The target was a CoA-binding protein from Bacteroidota, possibly a single domain of it. Its site was largely helical, with adjoining loops and a short stretch of strand.

Target sequence: MRESKRTLVIGATPKPERYAYMATEMLHDFGHEVIPYGIKKGAIGEFTILNEWPTDDNFDTITLYINPNIQENFYDRILALKPNRIIFNPGTENLVLTKMAQSQNIVTLEACTLVLLRTNQY

Starting antibody Fv: VH: QVQLVQSGAEVKKPGASVKVSCKAFGYSFTKSTMHWVRQAPGQGLEWVGWIVASNGGTNYAQKFQGRVTMTRDTSISTAYMELSRLRSDDTAVYYCARESLGQLGMDIWGQGTMVTVSS VL: DIQMTQSPSSVSASVGDRVTIACRASESVYRQVNWYQQRPGKAPQLLIYAASDLQSGVPSRFSGSGSGTDFTLTINSLQPEDFATYYCQQSLPTSLTFGGGTKLEIK

Predicted starting complex, target first:
């Protein structure tokens, strides 16, 4: 089963009650290489939250925990990473980014990352 | 309106099999996982397993490995649970319950199907 | 399998009371605990998911808290319709398990 799907988590936070925190831990526990990214400084377990935009384009999946207004600042940068998939978690759905991603053959999915992991649909 | 409708009550003898159906209405069947949960008379809830509606992937509780088979037919939005080699302690109400891709938790439940195993 | 130990097994309370139900997991389940209400003769209904998120339509007198291994469900200002059995349920990752249930009865 399963290849590691190298995943960028956008909207990471050191607050353990937040979904992005839980997703980072679960991705790791399920065998995926995970890079948490956000503006907040800190760590999620062993993972230091990245505060500078990543320079490599070797992500399989980008999972979004930022709302559509914040996403507007990231369209070009996200698309330049050329992921195979973008996951829009609840409250992050964005038709503009979805259409842009689809025009570049990037798979888009509206789903809770935690549900995908638990049901082996990641 | 979103609902799950299950097949009717069954009476079986020990050693037989039972197949319960669960038909979904009012939501995208393939964007969900169907759980099966049973409850013996006067007892608590016991998870039996789940099936992913889109691809048919399954996961069964250890207790039921080798005796349960879950299937689905996406053309009629219906999930099935078959339990074989029945014994009297399989007597229970069997529920199907949906978990959508967008939210944790079993948010829609069927009405339950009573399965009685007696000689 | 992750075992969910629920306490108390039953509680008697009066309308207007505050009731707290505890659930402990045998190992960390993060925040992946759901709570269900089951009225006599009915299917269970989801109350709370992810430890503290209220399901749509659930009254605000219900609240959930906890992470890791220790979780609570609180009902503030108990109402007559709250007579039911309450179940916690962990949803990590290969096997789901329910607590044994807490029956809430009116005094």

All structures and binding effects were computed, and none was measured. Numbering is sequential along each chain. Antibody residues are marked heavy or light, and unmarked residues belong to the target.

The first candidate carried light Y30R in CDR-L1, where the tyrosine had rested against Glu25 and hydrogen-bonded to Asp29. The predicted effect was strongly positive, and this candidate became the incumbent. Arginine kept the packing and formed salt bridges with both carboxylates, suggesting that a cation suited this acidic patch better than a neutral hydroxyl. Light Ala50 also gained contact with Met22.

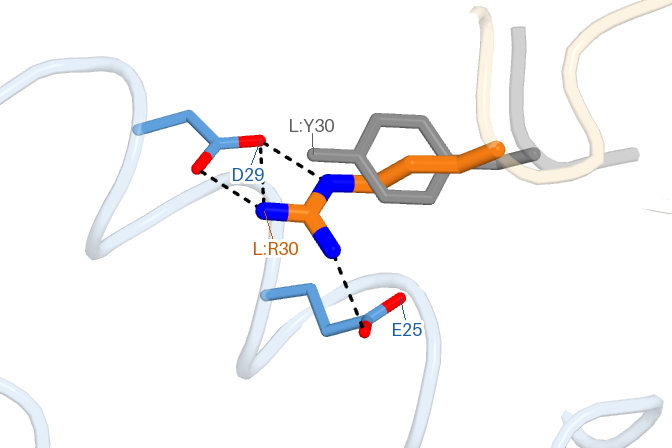
Light Y30R is shown with the old side chain gray, the new one orange, and target Glu25 and Asp29 blue. These views use one predicted model apiece and draw its polar contacts as dashes; the text counts only contacts that most of the models share.

Light R31N replaced the neighbouring arginine, which had packed against Glu17 and Met22. It was predicted to be harmful and was dropped. Asparagine retained Met22 and hydrogen-bonded to the Pro16 backbone, but this apparently did not compensate for losing a long, positive side chain beside Glu17.

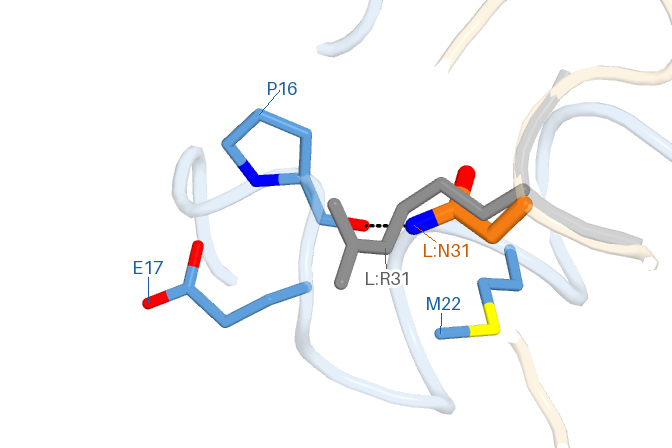
Light R31N is shown with target Pro16, Glu17 and Met22.

In CDR-H2, heavy V52N altered a valine that lay against Gln121. The predicted effect was strongly negative, and the incumbent stood. The complex could not be modelled reliably, so no contacts were available to explain the result.

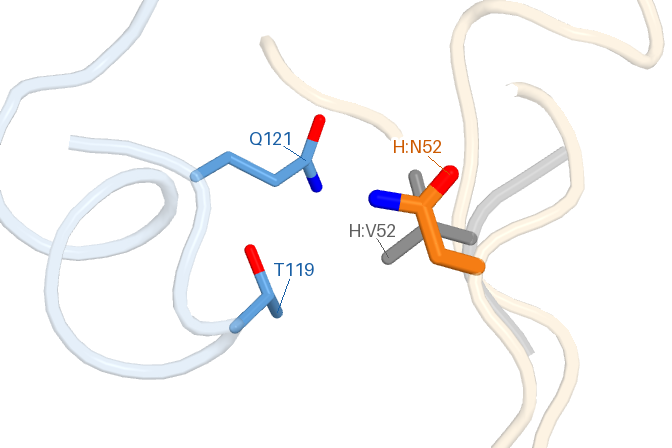
Heavy V52N is shown with target Thr119 and Gln121.

Heavy G102L added a side chain in CDR-H3, where glycine had only grazed Pro90 and Cys112. Predicted to be helpful, it was carried forward. Leucine brushed the same residues along with Glu110 and Ala111, while heavy Trp50 gained Asn120. It may have filled spare space, although its contacts were too light to establish this.

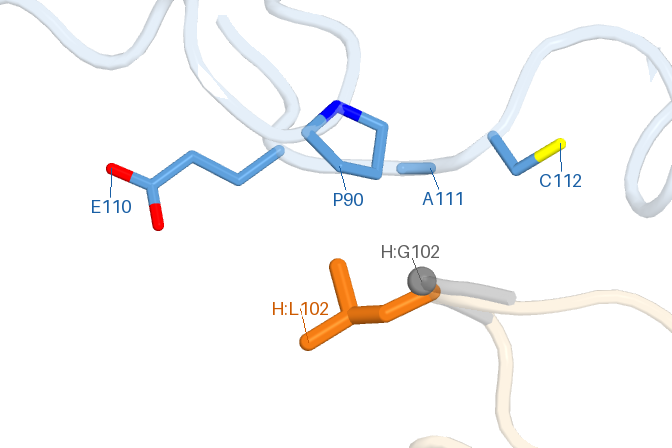
Heavy G102L appears beside target Pro90, Glu110, Ala111 and Cys112.

Heavy E99D shortened the CDR-H3 glutamate that formed a salt bridge with Arg118. The candidate was rejected, with a large negative predicted effect. Aspartate kept the bridge and heavy Thr33 gained a hydrogen bond to Gln121, but the backbone hydrogen bond from light Ser91 to Arg118 disappeared. The shorter acid probably held Arg118 in a position less suited to the light chain.

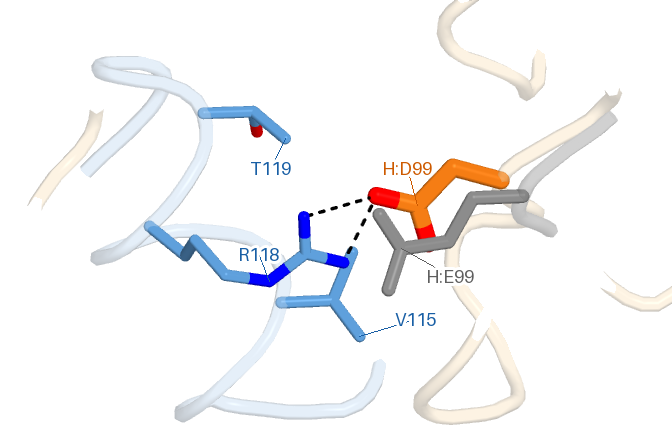
Heavy E99D appears beside target Val115, Arg118 and Thr119.

Light R31P returned to the arginine lying against Glu17 and Met22. This substitution was predicted to be very harmful and was discarded. Proline kept only Met22. Although heavy Leu102 settled against Glu110, packing was lost between light Arg30 and Glu25, light Ala50 and Met22, and heavy Trp50 and Asn120. Beyond removing the charge, proline may have distorted CDR-L1.

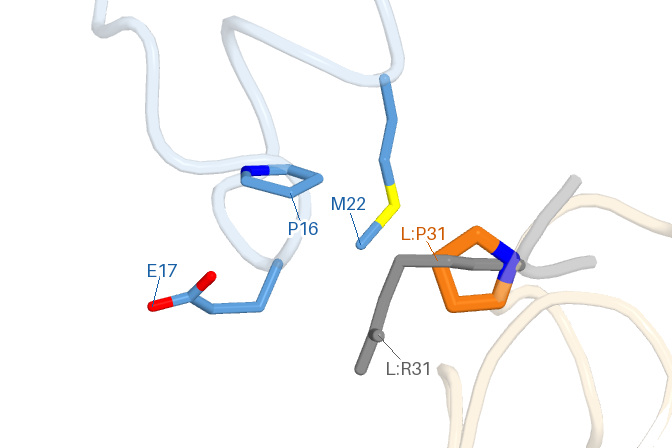
Light R31P is drawn with target Pro16, Glu17 and Met22.

Heavy W50V exchanged the CDR-H2 tryptophan covering Thr119 and Asn120 for valine. Its predicted effect was sharply negative, so tryptophan stayed. Valine made no lasting target contact, presumably lacking the reach of the indole ring. Light Leu96 replaced light Thr94 against Arg118, and light Ala50 lost Met22.

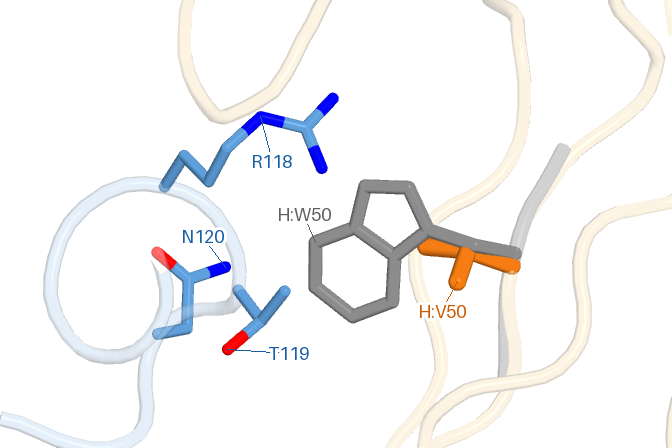
Heavy W50V is drawn with target Arg118, Thr119 and Asn120.

In CDR-H1, heavy M34I changed a methionine with no persistent target contact. It was predicted to be harmless but offered no gain and was not adopted. Isoleucine likewise stayed off the target, consistent with a conservative exchange outside the interface.

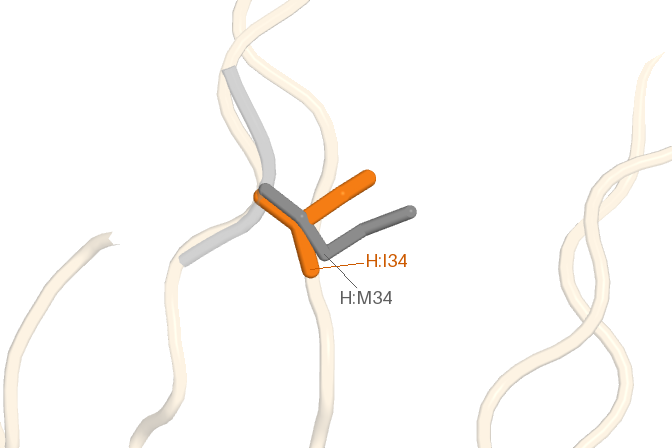
Heavy M34I is shown, with no target residue close enough to draw.

Heavy V52L enlarged the valine that contacted Gln121. A strongly negative effect was predicted, leaving the incumbent in place. Leucine still touched Gln121, so the contacts did not explain the loss. Together with the asparagine result, this suggested a preference for valine's compact, β-branched shape.

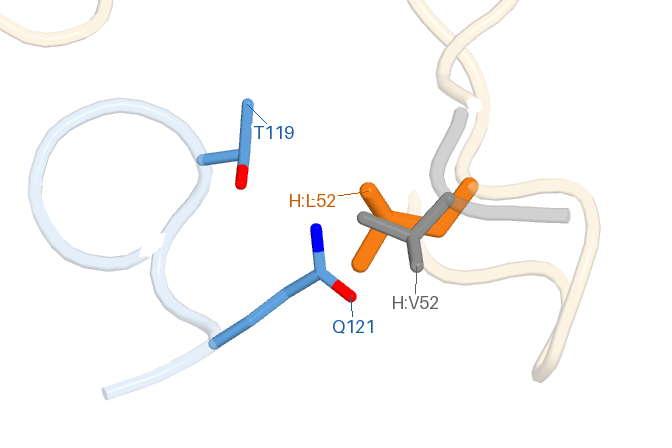
Heavy V52L appears beside target Thr119 and Gln121.

Heavy Q103V replaced a CDR-H3 glutamine in marginal contact with Cys112 and Val115. The substitution was predicted to be harmful and was set aside. Valine grazed only Val115, while heavy Leu104 gained Tyr19. These small shifts gave no clear explanation, though a polar side chain may suit this loosely engaged position better.

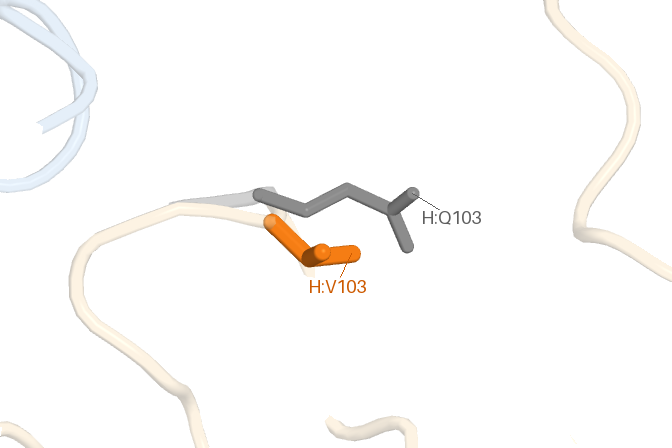
Heavy Q103V is shown, with no target residue within drawing range.

In CDR-L3, light P93K replaced a proline that only skimmed Arg118 in the incumbent. The predicted effect was positive, and the candidate became the new incumbent. Lysine made the same faint contact, leaving the gain unexplained at the interface. Release of proline's backbone constraint was one possible cause.

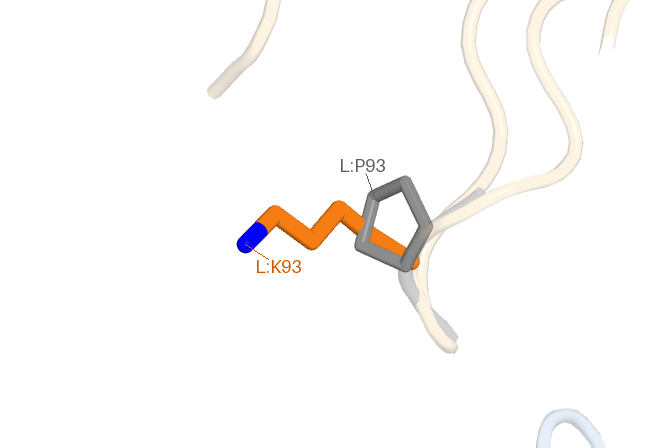
Light P93K is shown, with no target residue near enough to include.

Light T94E put an acid in place of the adjacent threonine, which had packed against Phe30 and Arg118. With a neutral predicted effect, it was not retained. Glutamate kept Phe30 and formed a salt bridge with Arg2, but no longer packed against Arg118, and heavy Trp50 lost Asn120. The gain and losses plausibly cancelled.

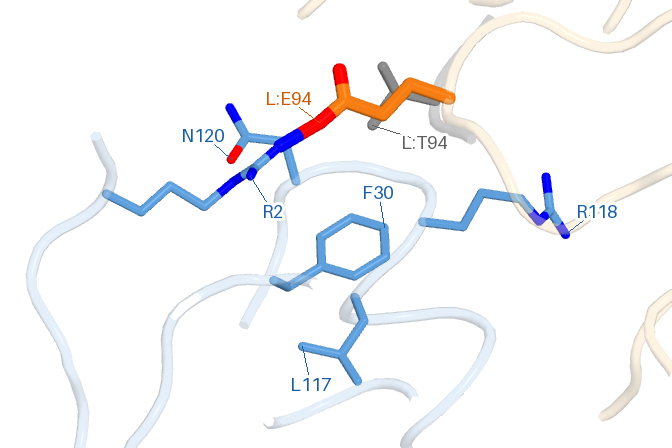
Light T94E is drawn with target Arg2, Phe30, Leu117, Arg118 and Asn120.

Light K93V replaced the recently introduced lysine, which scarcely reached Arg118. Predicted binding was essentially unchanged, and lysine remained. Valine touched Arg118 just as faintly, while light Arg31 gained contact with Met22 and light Leu92 lost Met26. The similar performance of such different side chains suggested that the earlier benefit came from removing proline rather than adding charge.

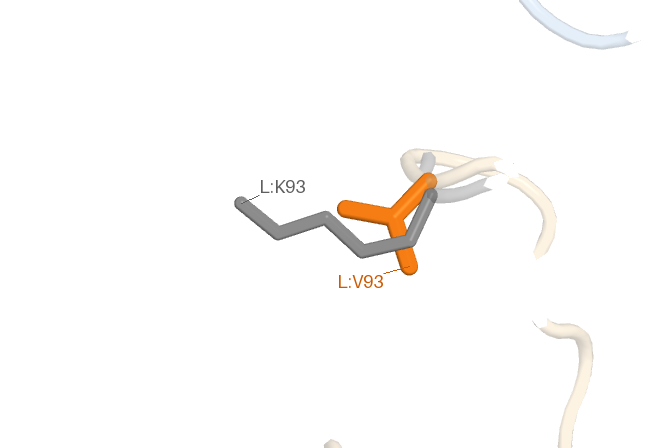
Light K93V is shown, with no target residue close enough to draw.

Heavy E99L substituted a hydrophobic residue for the glutamate paired with Arg118. It was predicted to be highly harmful and was rejected. Leucine packed against Val115, the salt bridge vanished, and light Leu92 lost Met26. Heavy Leu104 gained Cys112, and both it and light Ser91 made new hydrogen bonds to Arg118, but these apparently could not replace the charge pair.

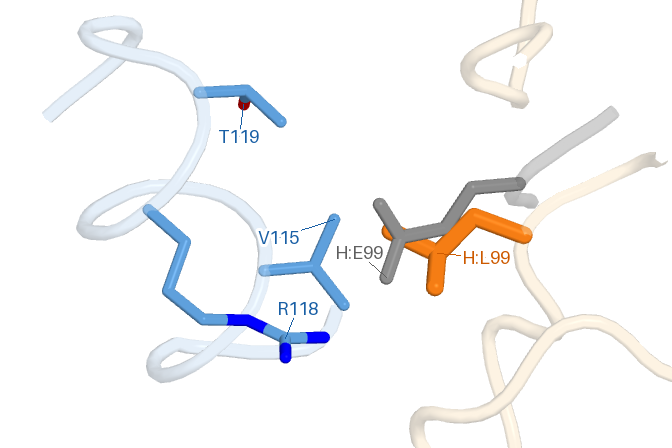
Heavy E99L is drawn with target Val115, Arg118 and Thr119.

Heavy L104P altered the CDR-H3 leucine seated against Leu114 and Val115. This substitution was predicted to be helpful and joined the incumbent. Proline retained Val115 and exchanged Leu114 for Cys112. Its ring may have steadied the loop while preserving nonpolar contact with the helix.

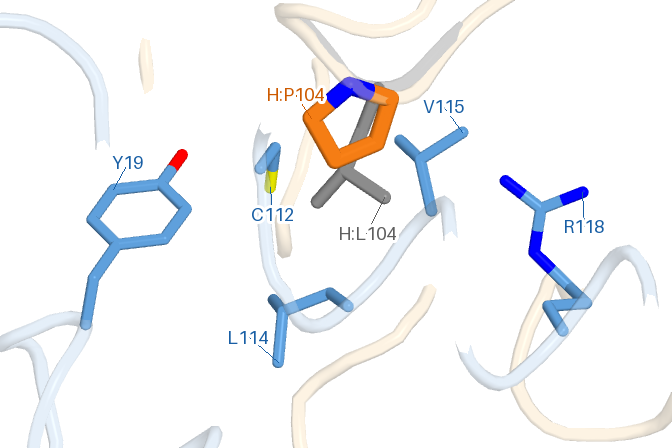
Heavy L104P appears beside target Tyr19, Cys112, Leu114, Val115 and Arg118.

The best design overall combined light Y30R and P93K with heavy G102L and L104P. It ranked far above the start in predicted binding, and its interface was modelled with confidence.

Final sequence: VH: QVQLVQSGAEVKKPGASVKVSCKAFGYSFTKSTMHWVRQAPGQGLEWVGWIVASNGGTNYAQKFQGRVTMTRDTSISTAYMELSRLRSDDTAVYYCARESLLQPGMDIWGQGTMVTVSS VL: DIQMTQSPSSVSASVGDRVTIACRASESVRRQVNWYQQRPGKAPQLLIYAASDLQSGVPSRFSGSGSGTDFTLTINSLQPEDFATYYCQQSLKTSLTFGGGTKLEIK

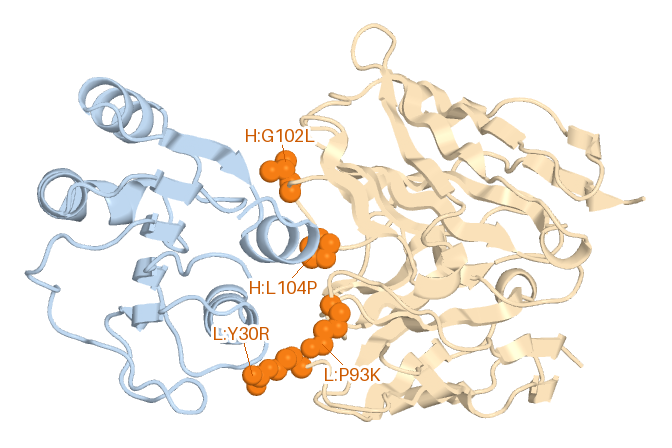
The final complex is shown with the target pale blue, the antibody pale orange, and side chains differing from the start as orange spheres.

Overall, the predictions favored charge complementarity in two places. Near the target's N-terminus, light Arg30 bridged Glu25 and Asp29, while light Arg31 lay beside Glu17. Near its C-terminus, heavy Glu99 paired with Arg118, where both charge and length appeared to matter.

Around these pairs, the preferred side chains were a broad aromatic at heavy 50 over Thr119 and Asn120, and a compact valine at heavy 52 against Gln121. In CDR-H3, they were leucine at heavy 102, which packed against Pro90 and Ala111 in the final model, and proline at heavy 104 against Cys112 and Val115. Heavy Leu101, with its backbone hydrogen bond to Cys112, and light Asp53, hydrogen-bonded to Tyr19, also belonged to the interface but were not varied.

The predictions argued against shortening or neutralizing heavy Glu99, shrinking heavy Trp50, and replacing light Arg31 or heavy Val52. They also disfavored valine at heavy 103 and proline at light 31 or light 93.